Biochemist: Which surface does this 72-residue minibinder cover on its target, the viral A-type inclusion protein from Runella?

The target sequence is: MKIKLIVVCCVALVSSCGQDKAAVENAEKEVFAIHDEIMPQMSQLMEYKNGLSIEITKLDSLLKIKSNDSLQKRKDEALAISTTLQEADKGMMDWMHDYRGDSLKALGSEEAIKAMSAEKTKINTVREKMREGMDKAKTFLGK

The starting binder is: RERREEIRERRELLRAQLSEEREEIEELEEQQQQQQQQGQDQQQQQQLLQIMQQRMQIMYAIARQLFQLEQQ

In silico complex, binder last:
Amino acid sequence: MKIKLIVVCCVALVSSCGQDKAAVENAEKEVFAIHDEIMPQMSQLMEYKNGLSIEITKLDSLLKIKSNDSLQKRKDEALAISTTLQEADKGMMDWMHDYRGDSLKALGSEEAIKAMSAEKTKINTVREKMREGMDKAKTFLGK
Amino acid sequence: RERREEIRERRELLRAQLSEEREEIEELEEQQQQQQQQGQDQQQQQQLLQIMQQRMQIMYAIARQLFQLEQQ
Repeated sequence: MKIKLIVVCCVALVSSCGQDKAAVENAEKEVFAIHDEIMPQMSQLMEYKNGLSIEITKLDSLLKIKSNDSLQKRKDEALAISTTLQEADKGMMDWMHDYRGDSLKALGSEEAIKAMSAEKTKINTVREKMREGMDKAKTFLGK
Repeated sequence: RERREEIRERRELLRAQLSEEREEIEELEEQQQQQQQQGQDQQQQQQLLQIMQQRMQIMYAIARQLFQLEQQ
């Protein structure tokens, strides 16, 4: 009876260690999935930023001729969307520059899982900002 | 093991190149902001935007290569 209990405990410990390692690997795959979803959108983000810059220049020229509250409100909206897109672009470039998957996976399994969860939150924040800015730019520019 | 070291060295080279391109683009963005404040014409703006677009495409290509290595 004591021998059977000892064997069961050893099997349970091995199974737990294997499950933690797989959890770290799965957590990193979730991080990469978000990156791979949004990276192809970066060229379109750039095109929207350029379109907003062109519109802002047109609005500036019109506003120099005559003050207009509606045109000023439109310019303020274009600037806000451009800022959101710039923050998404910067967030993506910062994240890719700073990510050190090999260092995070060298941590203990519990710390590695926490680190991957934090990385997922960071890249998901970039995705949310990109979705917001891209959707607003598309509507604003009539695309 | 030599292959792993090559991949590591290549990632570090790409990170350095990414940093260089980001600095170049930041300088162009500062130039764009100055031109907008001083009242640029559309031709000057279009030329600056074209240069920025070219540098950003290079930066994005470097970033894609970096992350392909991260996934290996």

Structural biologist: Its two helices cover a long, mostly helical face, rich in methionines and flanked by polar and charged residues. All structures and outcomes here are computed predictions, not laboratory measurements. Each candidate is compared with the parent, the best design so far.

Biochemist: The binder's loop residue Asp41 has no lasting target contact. Does D41P improve binding, or is it a liability?

Structural biologist: It improves predicted binding and is carried forward. Pro41 finds no partner either, and hydrogen bonds to target Ser53 disappear, so contacts don't explain the gain. Proline may stiffen the loop.

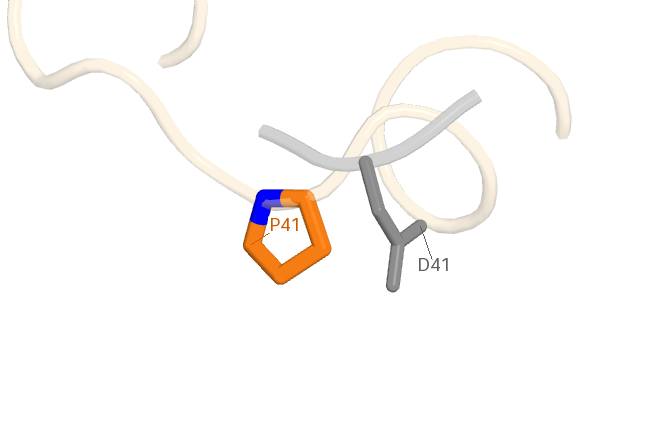
D41P, with the old side chain gray and the new one orange; target residues, otherwise blue, are too distant to appear. Each close-up shows one of several predicted models, with close polar atoms joined by dashes; the text counts only contacts that most of the models share.

Biochemist: Phe67, in the binder's second helix, rests against target Phe32, His35, Trp95, Met96 and Tyr99. Gain, loss or no change from F67R?

Structural biologist: A large predicted loss. Arginine keeps only His35 of those partners and adds a salt bridge to target Asp36. That probably cannot replace an aromatic ring buried in a hydrophobic patch.

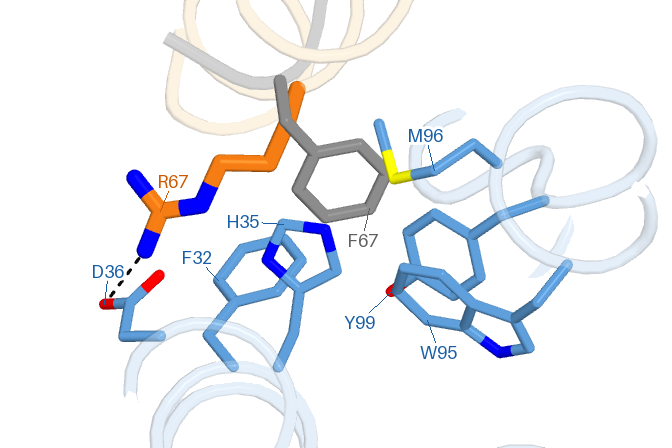
F67R beside target Phe32, His35, Asp36, Trp95, Met96 and Tyr99.

Biochemist: In that helix, Gln45 hydrogen-bonds to target Thr57, while Gln71 touches target Phe32 and hydrogen-bonds to Asp36. Should we expect Q45R+Q71R to improve the binder?

Structural biologist: Yes, improvement is expected, and this becomes the parent. Both arginines keep those partners, with Arg45 forming a salt bridge to target Asp60 and Arg71 to Asp36. Charge matching probably helps, though neither substitution is isolated.

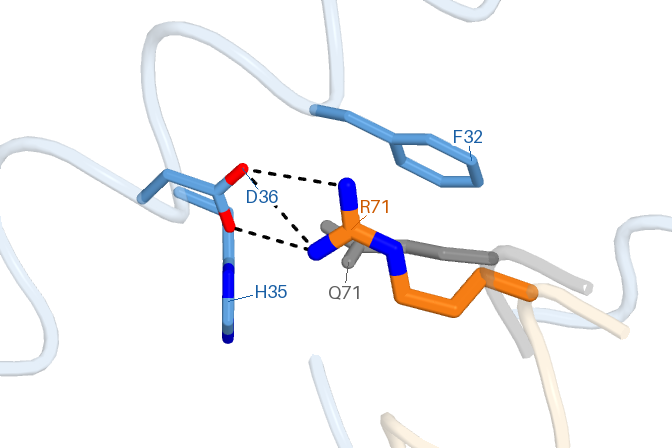
Q71R beside target Phe32, His35 and Asp36.

Biochemist: Also in the second helix, Met52 lacks a steady partner and Arg64 lies against target Met39. Is M52L+R64E stronger or weaker than the parent?

Structural biologist: Much weaker, by prediction. Leu52 stays unengaged, and Glu64 only grazes target His35, Met39 and Met96. This pair alone cannot show which substitution is responsible.

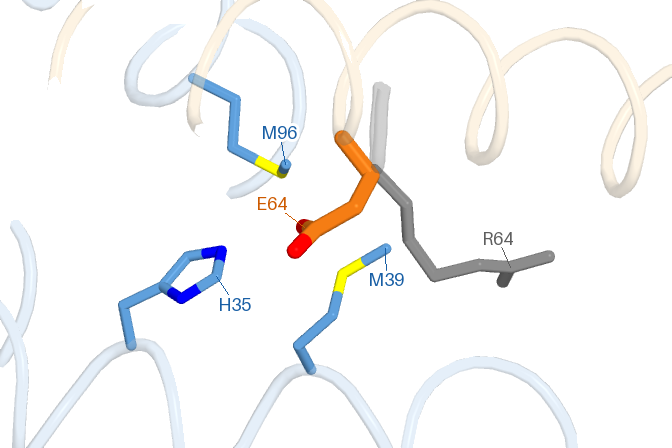
R64E, from M52L+R64E, beside target His35, Met39 and Met96.

Biochemist: Would R64E alone, replacing that arginine against target Met39, compromise the binder's hold?

Structural biologist: Yes, the predicted hold is far poorer, even with Met52 intact. Glu64 again only skims the surface. A shorter, negative side chain may suit this site near target Asp36 less well.

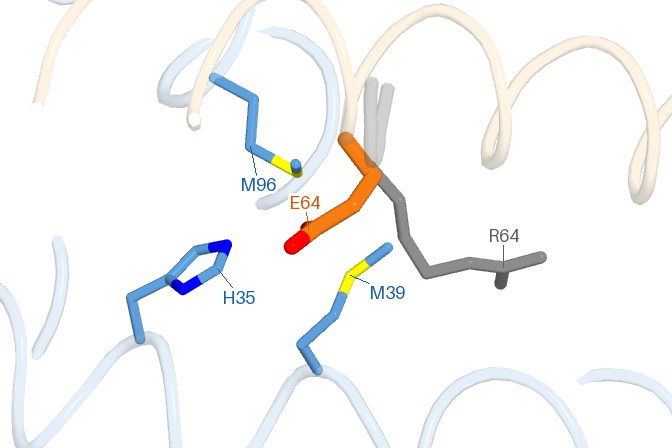
R64E beside target His35, Met39 and Met96.

Biochemist: The binder's first-helix Glu12 grazes target Arg100. Its second-helix Glu70 touches target Tyr99 and Arg100 and hydrogen-bonds to the Gly101 backbone, close to like-charged Asp102. Is E12L+E70N an improvement or a liability?

Structural biologist: A serious predicted liability. Leu12 has no steady contact, Asn70 bonds to the target's Tyr99 backbone instead, and binder Arg15 loses its bond there. The pair probably disturbs the polar network around this target loop.

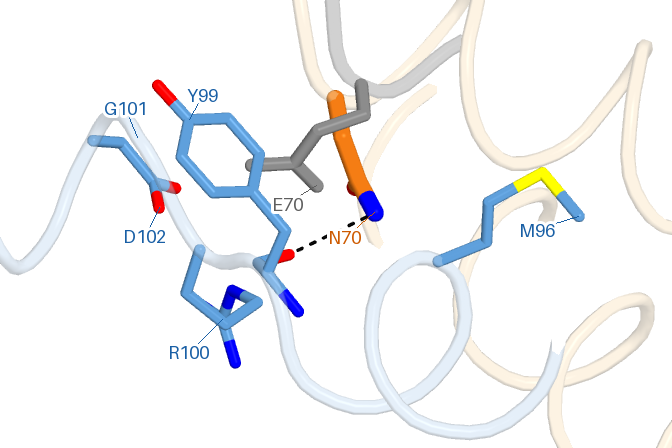
E70N beside target Met96, Tyr99, Arg100, Gly101 and Asp102.

Biochemist: Leu18, in the binder's first helix, leans on target His97. Gain, loss or no change from L18F?

Structural biologist: A large computed loss. Phe18 also reaches target Met93, but binder Arg15 and Ser19 lose hydrogen bonds to target Tyr99 and His97. The bulkier ring may displace its neighbours.

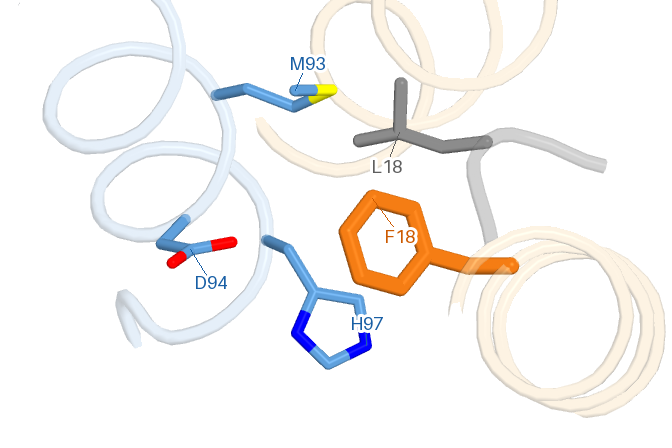
L18F beside target Met93, Asp94 and His97.

Biochemist: Along that helix, Ser19 hydrogen-bonds to target His97, while Glu29 forms a salt bridge with target Lys49 and a hydrogen bond with Gln86. Should S19G+E29N improve the binder?

Structural biologist: Yes, a gain is expected, and both substitutions join the parent. Gly19 hardly reaches His97, while Asn29 hydrogen-bonds to Lys49 and touches Gln86. Binder Arg22 now engages His97, and binder Glu12 pairs with target Arg100. That rearrangement may explain the gain, which neither substitution can claim alone.

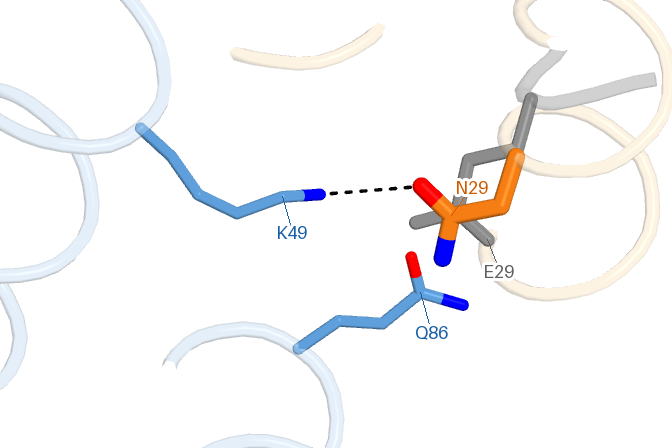
E29N beside target Lys49 and Gln86.

Biochemist: This parent's Arg64 still rests on target Met39. Is the R64E variant stronger or weaker here?

Structural biologist: Far weaker in the prediction. Glu64 keeps the Met39 contact, which suggests charge matters more than packing. The binder's Glu12 salt bridge and Asn29 hydrogen bond also disappear.

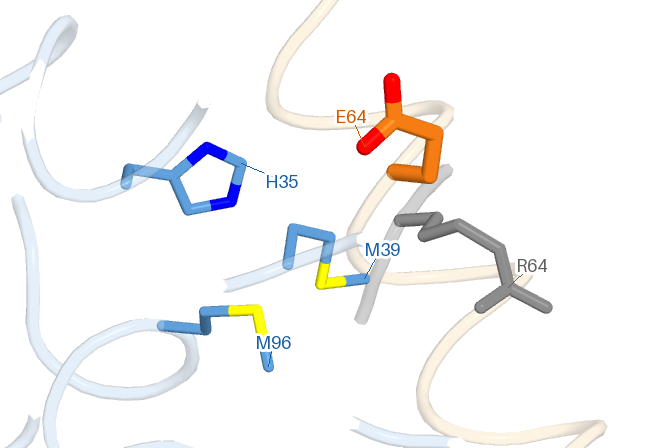
R64E with target His35, Met39 and Met96.

Biochemist: The binder's first-helix Arg22 touches target Met93, forms a salt bridge with Asp94 and hydrogen-bonds to His97. Would R22M+R64E, also replacing the arginine on target Met39, compromise the hold?

Structural biologist: Unlikely; the predicted hold stays about the same. Met22 lies against all three partners without polar bonds, while Glu64 brushes target Met39 and Met96. Methionine apparently offsets the cost of R64E, perhaps through hydrophobic packing. The parent stays.

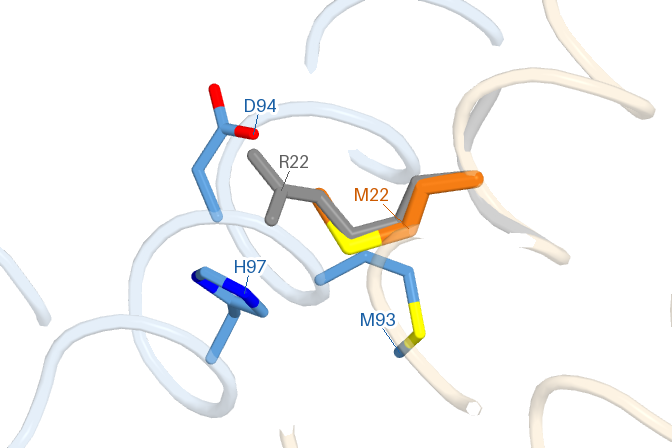
R22M beside target Met93, Asp94 and His97.

Biochemist: The binder's second-helix Leu49 contacts target Asn50, Ser53 and Ile54. Does L49I help or hurt binding?

Structural biologist: Neither; it's predicted to be neutral and isn't kept. Isoleucine meets the same residues, probably because its size and hydrophobicity are so similar.

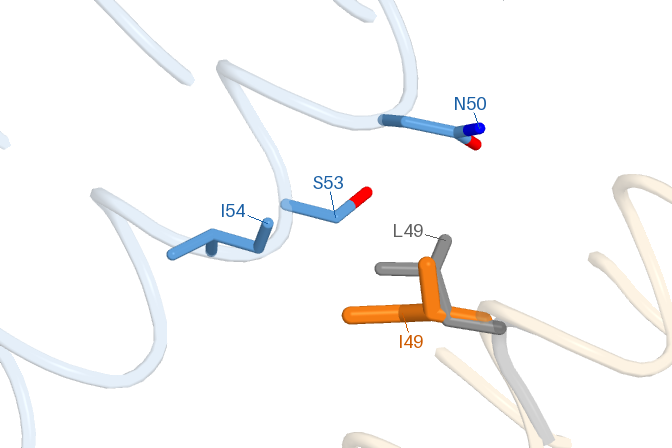
L49I beside target Asn50, Ser53 and Ile54.

Biochemist: Nearby, binder Gln46 has no consistent target contact. Gain, loss or no change from Q46I?

Structural biologist: No meaningful predicted change, so the parent stands. Ile46 also stays off the target, which probably explains the tolerance.

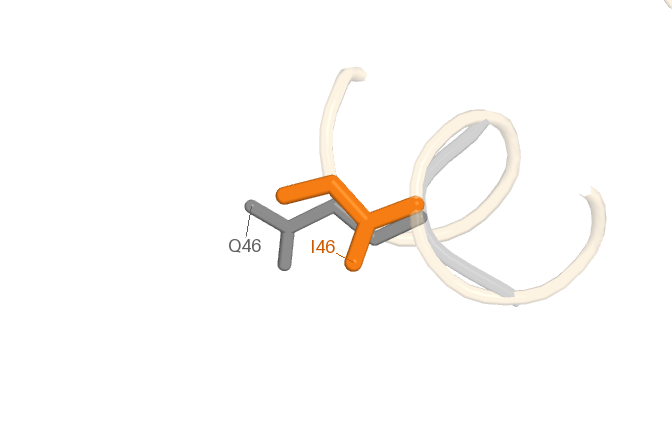
Q46I, with no target residue close enough to draw.

Biochemist: Binder Arg22 engages target Met93, Asp94 and His97, while its second-helix Leu66 brushes target Met96 and His97. Should we expect improvement from R22E+L66T?

Structural biologist: No, expect a steep decline. The binder cannot be placed reliably, so its new contacts are unknown. Repulsion between Glu22 and target Asp94 is plausible, but Thr66 could contribute.

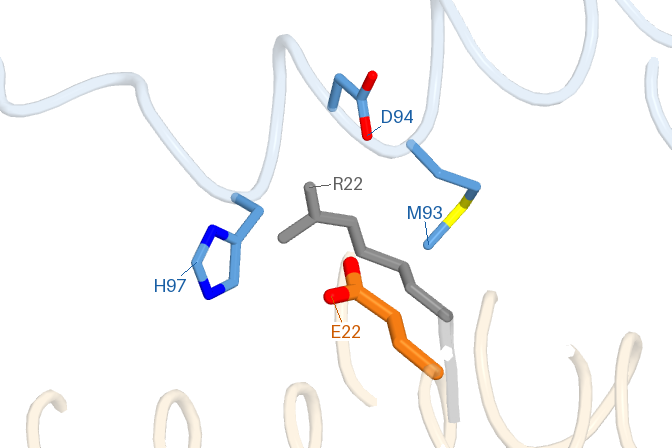
R22E with target Met93, Asp94 and His97.

Biochemist: Glu26, in the binder's first helix, has no stable target partner. Is E26K stronger or weaker than the parent?

Structural biologist: Much weaker, as modelled. Lys26 has no partner either, but binder Arg22 loses target His97 and sits near like-charged target Lys90. The effect seems indirect, perhaps from excess positive charge.

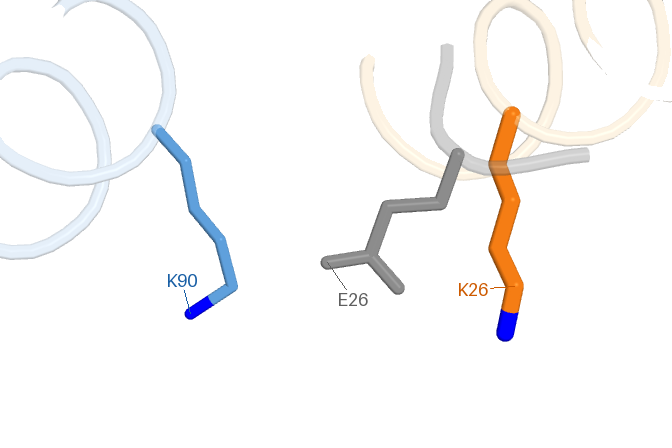
E26K with target Lys90.

Biochemist: Binder Glu70 rests on target Arg100 and hydrogen-bonds to the Gly101 backbone. Would E70A compromise the hold?

Structural biologist: Yes, severely, according to the prediction. Ala70 touches target Tyr99 instead. Its methyl group cannot make the hydrogen bond, which probably helps anchor this end.

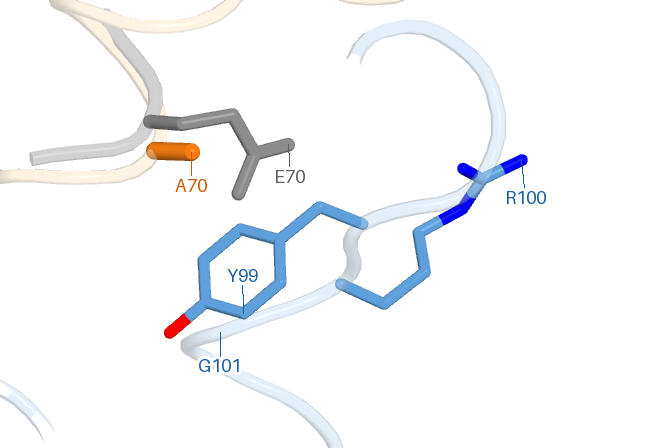
E70A beside target Tyr99, Arg100 and Gly101.

Biochemist: In the binder's second helix, Leu49 meets target Asn50, Ser53 and Ile54, and Gln57 meets target Met46. Is L49A+Q57R an improvement or a liability?

Structural biologist: Neither; predicted binding is similar, and the parent remains. Ala49 only skims Asn50 and Ser53, while Arg57 retains Met46. Leucine's bulk seems dispensable, unless the arginine compensates.

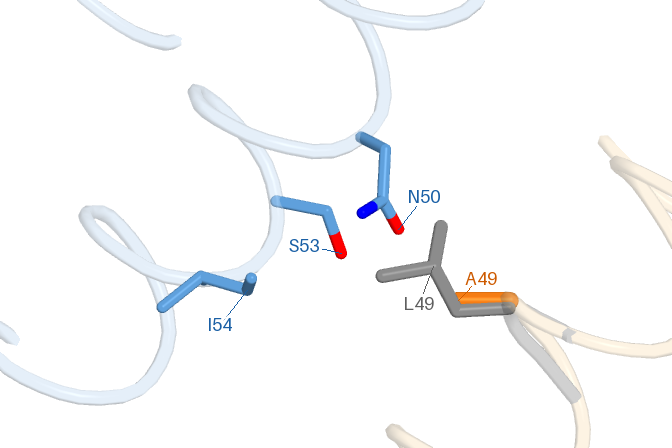
L49A beside target Asn50, Ser53 and Ile54.

Biochemist: Binder Glu70 holds target Arg100 and Gly101, and binder Arg71 holds target Phe32 and Asp36. Gain, loss or no change from E70M+R71E?

Structural biologist: A large predicted loss. Met70 shifts to target Trp95 and Tyr99, while Glu71 keeps Phe32 but faces negatively charged Asp36. Both the missing hydrogen bond and the repulsion may contribute.

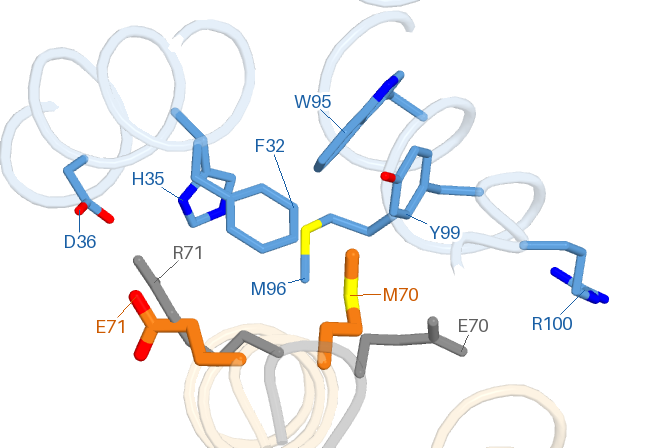
E70M+R71E beside target Phe32, Asp36, Trp95, Tyr99 and Arg100.

Biochemist: Binder Arg45 hydrogen-bonds to target Thr57 and pairs with Asp60. If we introduced R45I, should the binder improve?

Structural biologist: No, expect a sharp decline. Isoleucine still touches Thr57 but makes neither polar interaction, suggesting that arginine's reach and charge matter here.

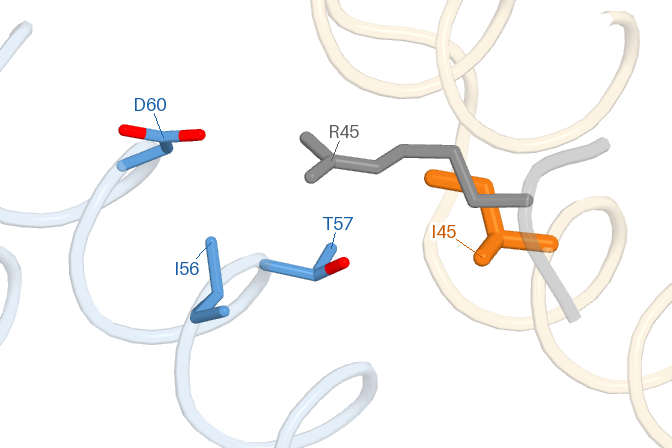
R45I beside target Ile56, Thr57 and Asp60.

Biochemist: Binder Gly19 grazes target His97, and binder Glu70 contacts target Arg100 and Gly101. Is G19A+E70F stronger or weaker than the parent?

Structural biologist: It's predicted to be far weaker. Ala19 has no steady contact, and Phe70 covers target Tyr99, Arg100 and Gly101 without a hydrogen bond. Losing that bond fits the other substitutions at position 70, although Ala19 may share the blame.

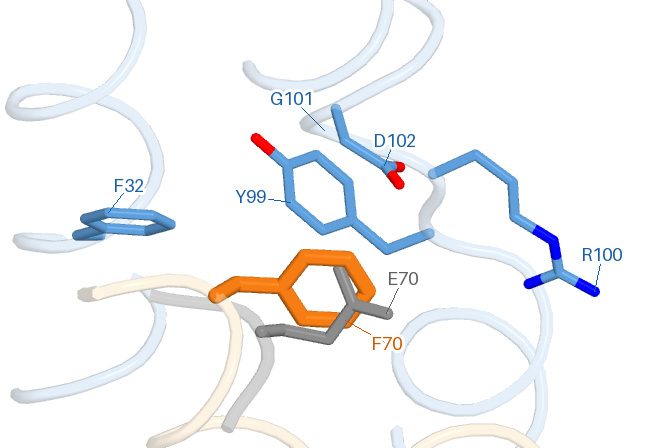
E70F beside target Phe32, Tyr99, Arg100, Gly101 and Asp102.

Biochemist: Which design comes out best overall?

Structural biologist: The one carrying S19G+E29N+D41P+Q45R+Q71R. It is predicted to be far better than the start, with a confidently modelled interface.

Its sequence is: RERREEIRERRELLRAQLGEEREEIEELNEQQQQQQQQGQPQQQRQQLLQIMQQRMQIMYAIARQLFQLERQ

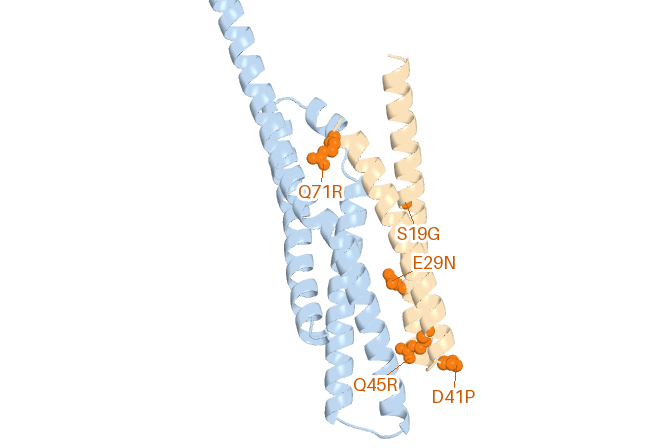
The final complex, with the target pale blue, the binder pale orange and side chains that differ from the start as orange spheres.

Biochemist: So what does this target want from a binder?

Structural biologist: The predictions favor a hydrophobic centre with well-matched polar edges. Binder position 67 suits an aromatic ring against target Phe32, Trp95 and Met96. Binder Met56, Met59, Tyr60 and Ala63 cover the target's methionines, though no candidate tests them.

At the edges, the predictions favor arginines at binder positions 45 and 71, facing target Asp60 and Asp36, and glutamate at 70 for the target's Gly101 backbone. They also favor proline in the binder's loop at 41, Gly19 together with Asn29, and arginine over glutamate at 64. Binder position 22 suits a long side chain across target Met93, Asp94 and His97: arginine, or possibly methionine, which is seen only alongside R64E. Binder positions 46 and 49 look tolerant.

The predictions argue against arginine at binder position 67, phenylalanine at 18, lysine at 26, acids facing the target's aspartates, and trading the polar anchors at 45 or 70 for hydrophobic contact alone.